The target was a bacterial SWIM zinc finger family protein.

Target sequence: MDLMTFIGKSSEANIGKAIREFSFRPPRVEIVEERENLVKAYVSTSEGGNFAVMLSEDTASCGCRDNFQKGEICKHILVLVFHLIKERNP

Starting nanobody, numbered sequentially along the chain: QVQLQESGGGLVQSGGSLRLSCAASRNDVKLVAMGWYRQAPGNQRELVASILSSGDTDYVDSVKGRFTISRDIAENTVYLQMNSLNPEDTAVYYCKGVEFLRFNPIDYWGKGTQVTVSS

A model of the two together, with the target as the first chain:
């Protein structure tokens, strides 16, 4: 799974929101399942909610409005992506 | 590499004001976010405020209405205007900057500046 692909599909606005959460208001990331081509997690940010996030090959989903209703790579997906990148390249 | 340097700390009476500044060592490195933390003796370092390069700000509840964060993007500098200070604001204040490099948020910290509010 190429995590950089999800960042490349993201808007600058959503990247900024995710960086603020990741760097200043540490989100809660709870990995439920992690395989080579599949990650399932719950993500909570400072705005609240505990959203199920899934990464599968080149596809990402989240139950939040920005992803579920608008199809965006939301801040919750990006927070998970940053978490995984940092975990794999400490 | 980016180095951050805080200034403007000091001793002030309750009800007073201070303005903190934090300058990055380079103007040519884009910091996508900057912010302020503080740490009182015996406590963990806590967020005070942050600002994105877009100008979007975020404050913790305890400082809302009293503190104002701003930045000068051209000078890679962030400011914290602190009004209506009280002894509970006494802490070492740290600047933080974030660079988005090779798809990673990279954190830079200042050395800190002491703010002491006397009753």

All structures and binding effects described here were computed, and would need to be confirmed by experiment.

## Design 1: Positions 32 and 33

The p.Val32Lys+p.Ala33Glu variant was predicted to bind far less avidly than the starting nanobody, which remained the baseline. In the binder's CDR1, Val32 had rested against target Ile19, and Ala33 against target Phe24. The variant could not be placed reliably on the target. Both substitutions brought long, charged side chains to a nonpolar surface, where shedding their water would probably be costly.

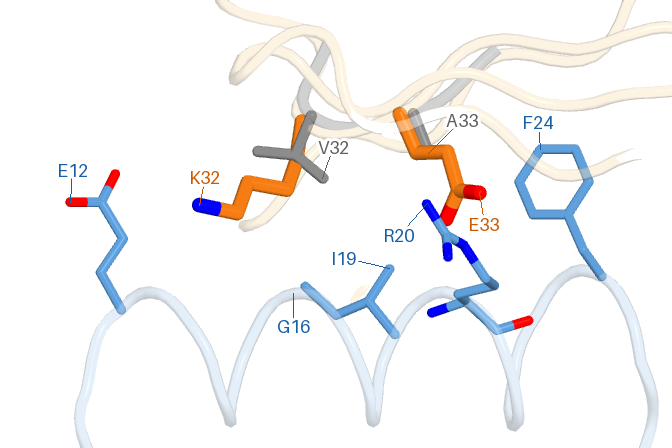
Substitutions p.Val32Lys+p.Ala33Glu near target Ile19 and Phe24, with old side chains gray, new ones orange and target residues blue. Here and below, any dashes link polar atoms that lie close in one sampled model; the text goes by what most predictions agree on, which may be fewer bonds.

## Design 2: Positions 52 and 96

After p.Leu52Gln+p.Lys96Tyr, the binder showed a large loss in predicted affinity relative to the baseline. Its Leu52 had covered target Gly16 and Arg20, while its Lys96 had hydrogen-bonded to the backbone of target Ser23 and lain against Phe24. No dependable complex emerged. Glutamine may have been too polar for the first site, or tyrosine too bulky for the second.

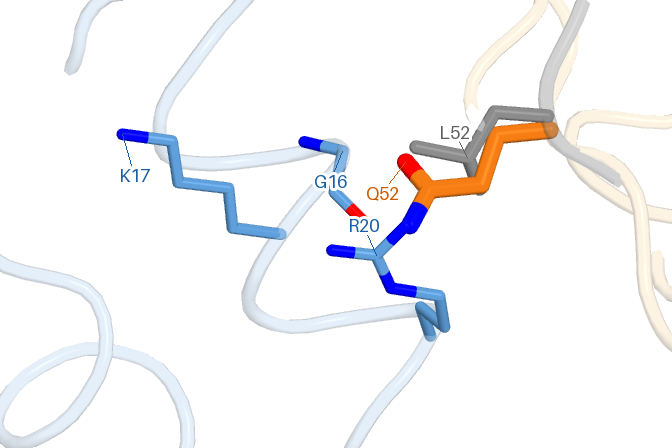
Substitution p.Leu52Gln, overlaid on the baseline pose, beside target Gly16, Lys17 and Arg20.

## Design 3: Positions 106 and 107

The modelled grip of the p.Ile106Asp+p.Asp107Ser variant was about as tight as before, and the baseline was kept. Binder Ile106 had made no lasting contact, whereas Asp106 formed a salt bridge with target Lys86, which also gained a hydrogen bond to the backbone of binder Pro105. Either residue at 107 only grazed target Ser23. The new polar bonds may have done little more than replace bonds to water.

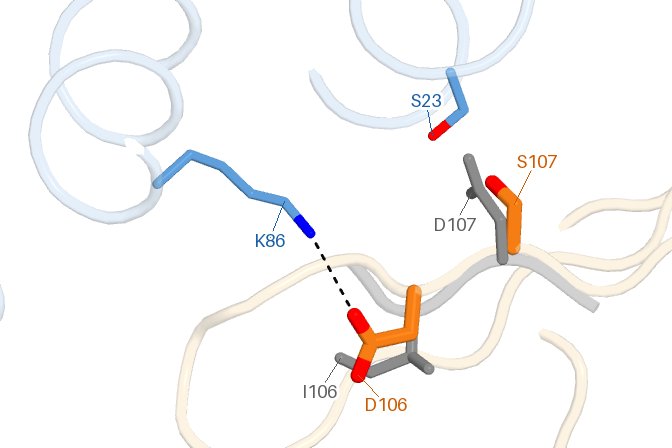
Substitutions p.Ile106Asp+p.Asp107Ser with target Ser23 and Lys86.

## Design 4: Positions 99 and 104

After p.Glu99Arg+p.Asn104Leu, the computed affinity was much higher, and this design became the baseline. In CDR3, Asn104 had scarcely reached target Ile85, but Leu104 settled among target Phe22, Phe82, Ile85 and Lys86. Binder Asp107 gained a hydrogen bond to target Ser23, while binder Tyr37 lost one to the backbone of target Phe24.

Burying leucine in a largely hydrophobic patch was the most visible explanation. Position 99 had no stable contact before or after, but its charge reversal was not tested separately and could also have contributed.

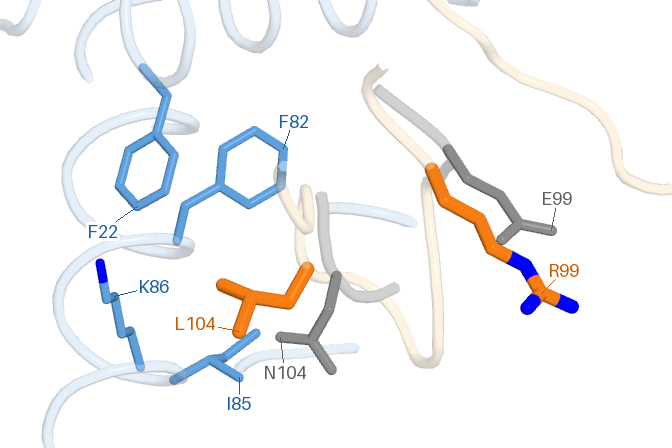
Substitutions p.Glu99Arg+p.Asn104Leu with target Phe22, Phe82, Ile85 and Lys86.

## Design 5: Positions 103 and 107

The change was p.Phe103Tyr+p.Asp107Ser, and the predicted effect was a tighter hold, so both substitutions entered the baseline. Tyr103 lay against target Met4 and Ile7, as phenylalanine had. Ser107 gave up the aspartate's hydrogen bond to target Ser23 and kept only a marginal contact. These contacts did not explain the gain.

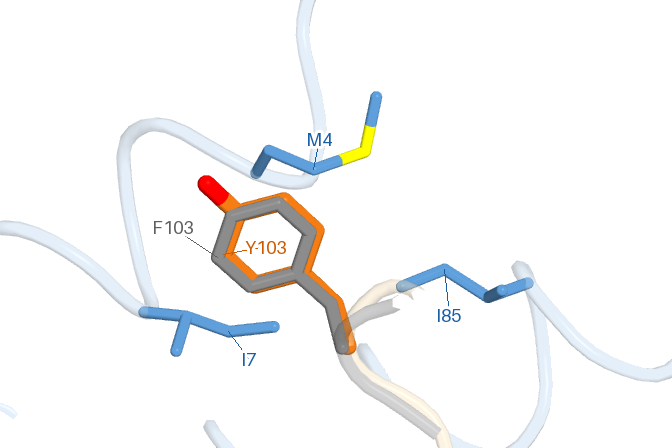
Substitution p.Phe103Tyr beside target Met4, Ile7 and Ile85.

## Design 6: Positions 103 and 105

The pair p.Tyr103Phe+p.Pro105Ile weakened predicted binding. Position 103 still met target Met4 and Ile7, and Ile105 retained the proline's contacts with target Ile19, Phe22 and Phe82. However, neighbouring Leu104 came away from target Phe22, Phe82 and Ile85. Proline's rigid ring may have shaped the loop to present that leucine, although the reversion at 103 could have shared the cost.

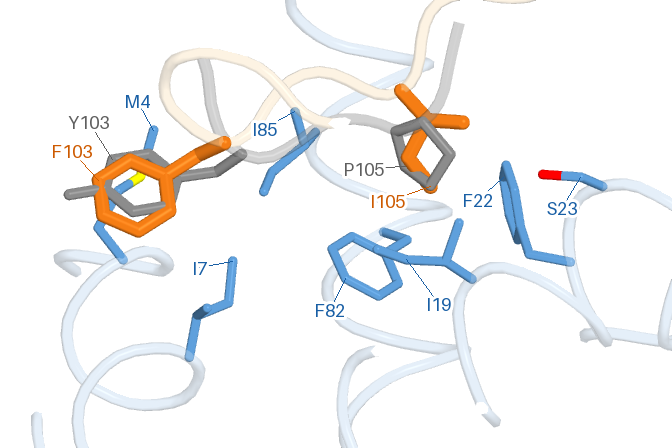
Substitutions p.Tyr103Phe+p.Pro105Ile with target Met4, Ile7, Ile19, Phe22 and Phe82.

## Design 7: Positions 52 and 56

The p.Leu52Phe+p.Asp56Glu variant was expected to bind far less avidly than the baseline. In CDR2, Phe52 met target Arg20 and Phe24 but abandoned Gly16. Glu56 preserved the salt bridge to target Arg20 without the backbone hydrogen bond. Binder Val32 also left target Ile19, and binder Asp58 no longer leaned on Arg20, suggesting that the larger side chains had displaced their neighbours.

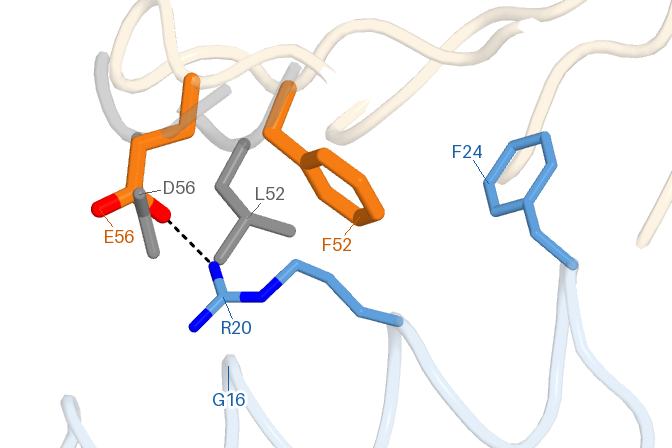
Substitutions p.Leu52Phe+p.Asp56Glu with target Gly16, Arg20 and Phe24.

## Design 8: Positions 30 and 107

After p.Lys30Asn+p.Ser107Phe, the binder showed a large loss in computed affinity. Neither residue at 30 engaged the target consistently. Phe107 reached target Phe22, Ser23 and Lys86, where serine had only skimmed Ser23. Meanwhile, binder Leu104 exchanged target Phe22 for Asn89, binder Phe100 lost target Ile15, and binder Asp56 lost its backbone hydrogen bond to target Arg20. The new ring seemed to gain its contacts at the expense of the existing fit.

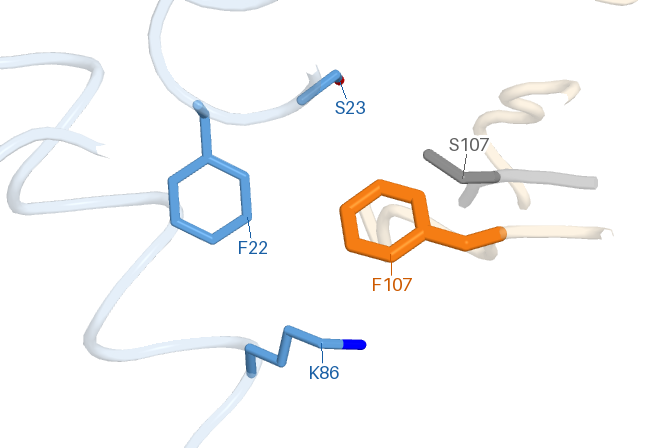
Substitution p.Ser107Phe beside target Phe22, Ser23 and Lys86.

## Design 9: Positions 51 and 100

The predicted grip of the p.Ile51Thr+p.Phe100His variant was much looser than before, with no well-defined binding mode. Ile51 had lacked a regular target partner, but Phe100 had nestled against target Ile15, Ile19 and Phe82. The smaller, more polar histidine probably suited that hydrophobic cluster poorly, while threonine at 51 might have disturbed the nanobody's own packing.

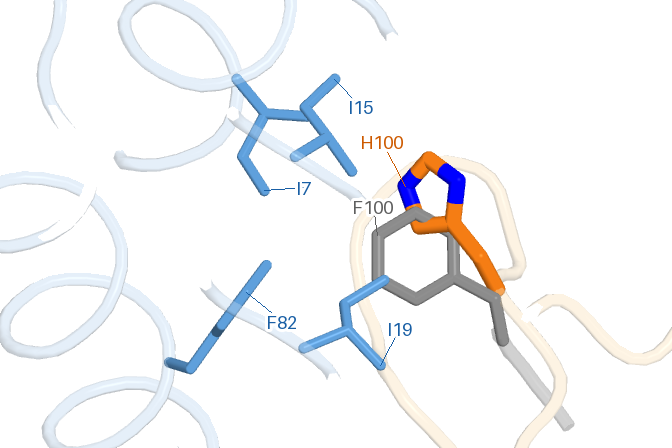
Substitution p.Phe100His with target Ile7, Ile15, Ile19 and Phe82.

## Design 10: Positions 52 and 104

After p.Leu52Trp+p.Leu104Gln, the modelled affinity was far lower, and the binder's placement was uncertain. Tryptophan put a broad double ring where leucine had fitted against the target helix at Gly16 and Arg20. Glutamine returned a polar amide to the site facing target Phe22, Phe82 and Ile85. Crowding, lost hydrophobic burial or both could have been responsible.

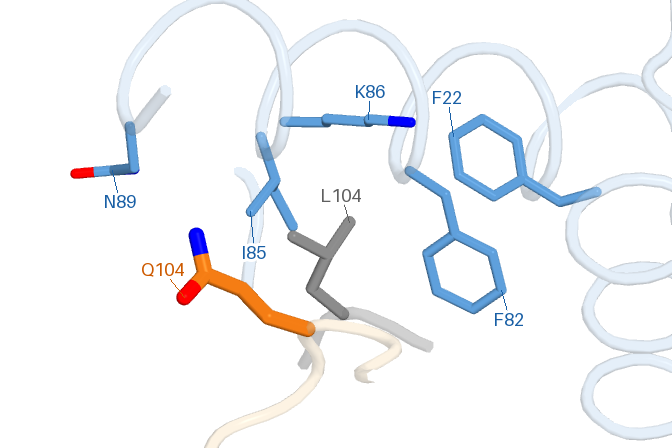
Substitution p.Leu104Gln with target Phe22, Phe82, Ile85 and Lys86.

## Design 11: Positions 35 and 50

With p.Gly35Ala+p.Ser50Gln, the computed effect was a much looser hold. Binder Ser50 had sat against target Phe24, with binder Gly35 just within reach of the same residue. Both replacements added volume and may have narrowed the space for its ring, though no trustworthy complex was available to show this.

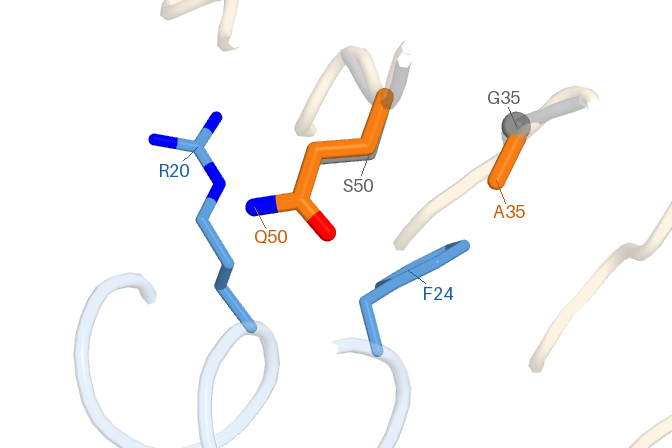
Substitutions p.Gly35Ala+p.Ser50Gln, overlaid on the baseline pose, near target Arg20 and Phe24.

## Design 12: Positions 50 and 102

The pair p.Ser50Phe+p.Arg102Lys greatly weakened predicted binding. Phe50 kept the serine's contact with target Phe24 and extended to Arg20. That arginine lost its packing with binder Leu52, along with its salt bridge and hydrogen bond to binder Asp56. Position 102 stayed peripheral, brushing target Ile85 and now Met4, so intrusion by the new ring seemed the likelier cause.

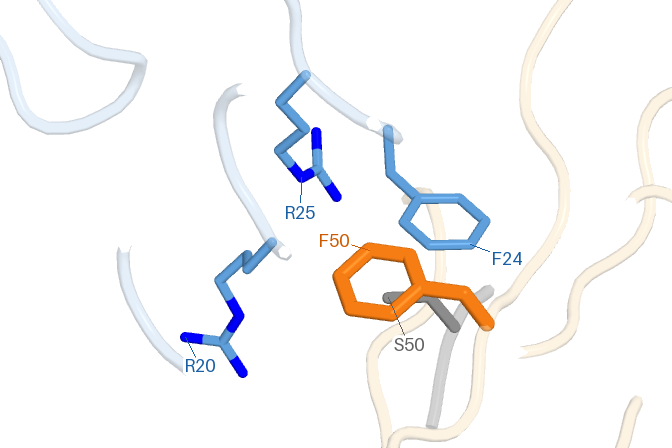
Substitution p.Ser50Phe beside target Arg20, Phe24 and Arg25.

## Design 13: Positions 52 and 103

The p.Leu52Phe+p.Tyr103Leu variant was predicted to bind far less avidly than the baseline and found no convincing orientation. Leucine replaced the ring that had lain on target Met4 and Ile7, with uncertain consequences. An aromatic residue at binder position 52 again accompanied a large loss, consistent with limited room beside target Gly16 and Arg20.

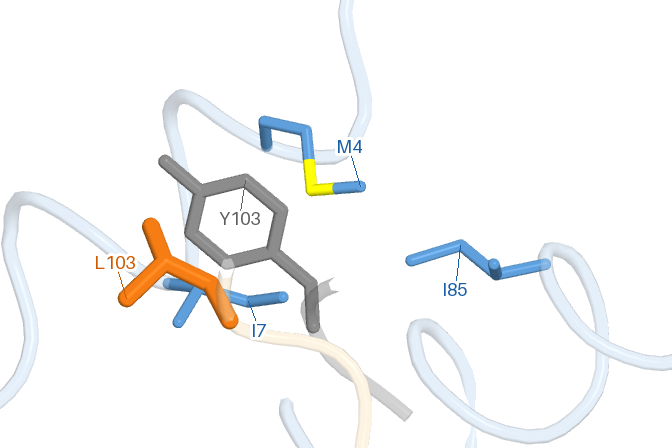
Substitution p.Tyr103Leu with target Met4, Ile7 and Ile85.

## Design 14: Positions 35 and 52

After p.Gly35Ser+p.Leu52Ile, the binder showed a loss in modelled affinity. Ser35 pressed more closely on target Phe24 than glycine had, but binder Tyr37 lost its packing there. Ile52 still met target Gly16 and Arg20, yet the arginine lost its backbone hydrogen bond from binder Asp56 and its packing with binder Asp58. Even modest changes in volume or branching appeared to unsettle this region.

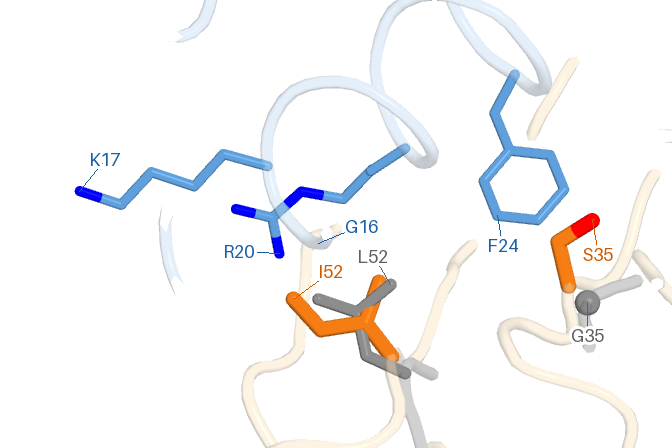
Substitutions p.Gly35Ser+p.Leu52Ile with target Gly16, Arg20 and Phe24.

## Design 15: Positions 59 and 103

The computed grip of the p.Tyr59Gln+p.Tyr103Met variant was looser than before. Met103 preserved the contacts with target Met4 and Ile7. The backbone of Tyr59 had hydrogen-bonded to target Arg25, which Gln59 only glanced. Because glutamine offers the same backbone groups, the tyrosine side chain may have served to hold them in position.

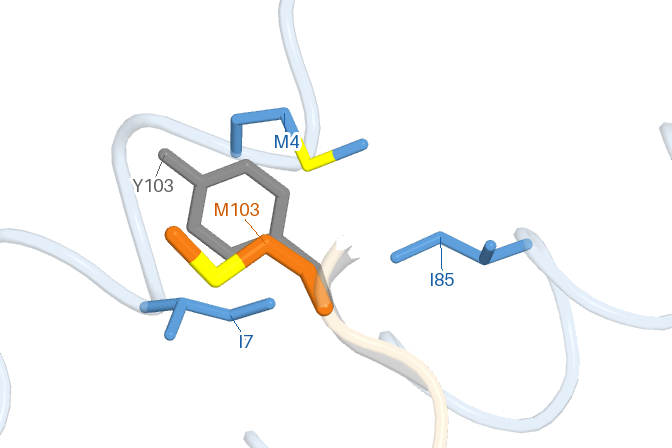
Substitution p.Tyr103Met beside target Met4, Ile7 and Ile85.

## Design 16: Positions 32 and 104

After p.Val32Ile+p.Leu104Trp, the predicted affinity was lower. Ile32 reached target Gly16 as well as Ile19, and Trp104 kept all of the leucine's partners. Binder Lys30 gained a salt bridge to target Glu12, and binder Asp58 added packing against target Arg25. However, binder Val98 shifted from target Ser23 to Ile19, and binder Asp56 lost its backbone hydrogen bond to target Arg20. The added contacts left the decline hard to explain, though extra bulk may have strained the fit.

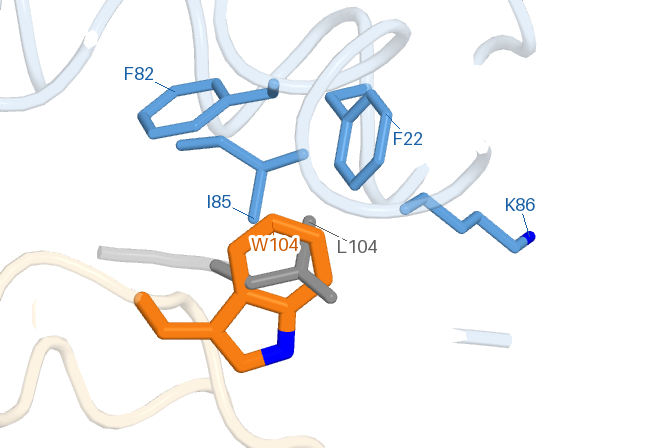
Substitution p.Leu104Trp with target Phe22, Phe82, Ile85 and Lys86.

## Design 17: Positions 58 and 59

The change was p.Asp58Asn+p.Tyr59Asn, and the expected effect was a far looser hold. Neutral Asn58 still lay against target Arg20 but could not form the aspartate's salt bridge with target Arg25. Asn59 also lost the backbone hydrogen bond to Arg25. Depriving that arginine of these polar partners probably accounted for the loss.

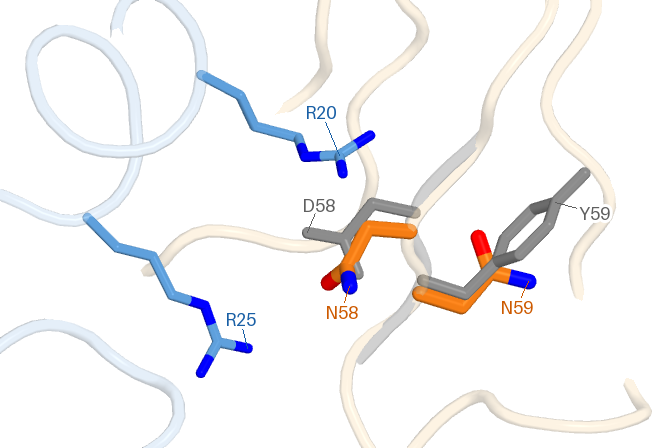
Substitutions p.Asp58Asn+p.Tyr59Asn with target Arg20 and Arg25.

## Design 18: Positions 56 and 103

The pair p.Asp56Ser+p.Tyr103Gly strengthened predicted binding and was carried into the baseline. Ser56 held target Arg20 by a hydrogen bond, replacing the aspartate's salt bridge and backbone bond. Gly103 surrendered the ring's packing and only skimmed target Met4, Ile7, Phe82 and Ile85, but binder Phe100 now reached target Ile7. Glycine may have let CDR3 settle closer, and serine is cheaper to desolvate than aspartate, but their contributions could not be separated.

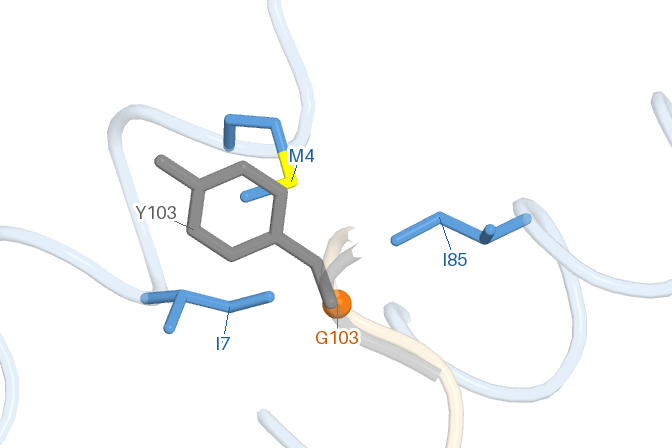
Substitution p.Tyr103Gly beside target Met4, Ile7 and Ile85.

## Design 19: Positions 59 and 107

The p.Tyr59Arg+p.Ser107Phe variant was predicted to bind less avidly than the baseline. Arg59 lost the backbone hydrogen bond to target Arg25 and brought a like charge near it. Phe107 lay against target Phe22 and Ser23, while binder Phe100 parted from target Ile7 and binder Pro105 from target Ile19. As in design 8, a ring at 107 appeared to disturb packing elsewhere in CDR3.

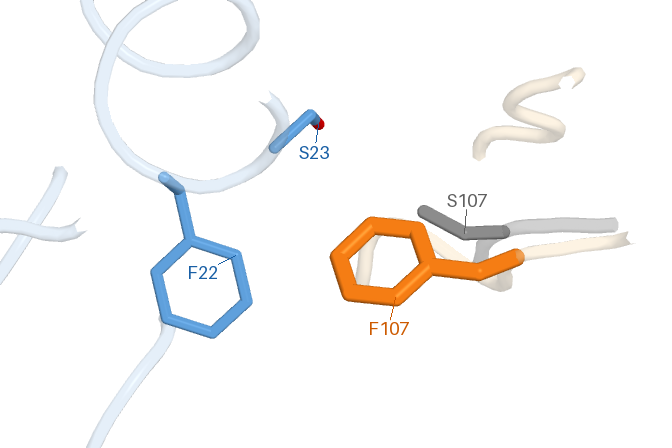
Substitution p.Ser107Phe with target Phe22 and Ser23.

## The resulting binder

Design 18 was the best overall, with far stronger predicted binding than the starting nanobody and a confidently modelled interface. Relative to the start, it carried p.Asp56Ser+p.Glu99Arg+p.Phe103Gly+p.Asn104Leu+p.Asp107Ser.

Final sequence: QVQLQESGGGLVQSGGSLRLSCAASRNDVKLVAMGWYRQAPGNQRELVASILSSGSTDYVDSVKGRFTISRDIAENTVYLQMNSLNPEDTAVYYCKGVRFLRGLPISYWGKGTQVTVSS

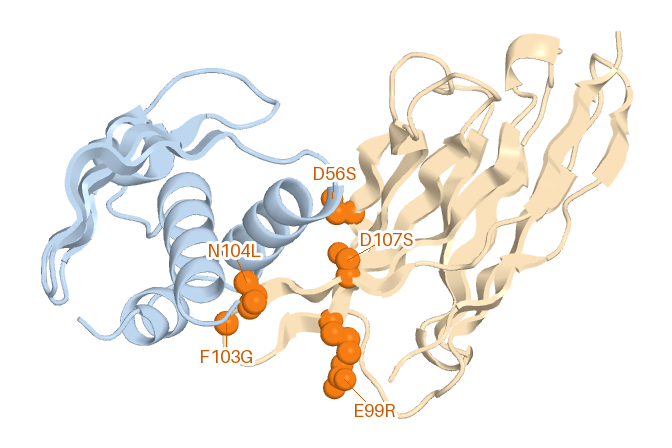
The final complex, with the target pale blue, the binder pale orange and side chains that differ from the start as orange spheres.

The predictions favored a hydrophobic CDR3 face against target Ile7, Ile15, Ile19, Phe22, Phe82 and Ile85. The binder supplied it through an aromatic Phe100, a medium-sized aliphatic Leu104 and a rigid Pro105, with small residues at 103 and 107. Around target Ile19, Ser23 and Phe24, they favored compact binder residues at 32, 33, 35 and 50, nonpolar packing from Leu47 and Val98, and hydrogen bonds from Tyr37 and Lys96 to the target backbone. Target Arg20 was best matched by binder Leu52 and a small polar residue at 56, which did not need a charge. Target Arg25 was best matched by the binder's acidic Asp58 and the backbone of Tyr59.

Because substitutions came in pairs, these preferences remained inferences. The changes to avoid were charge at binder positions 32 and 33, polar residues at 100 or 104, added bulk at 35, 50, 52, 104 or 107, and loss of the polar bonds to target Arg25. New contacts offered little when they displaced those that already fitted.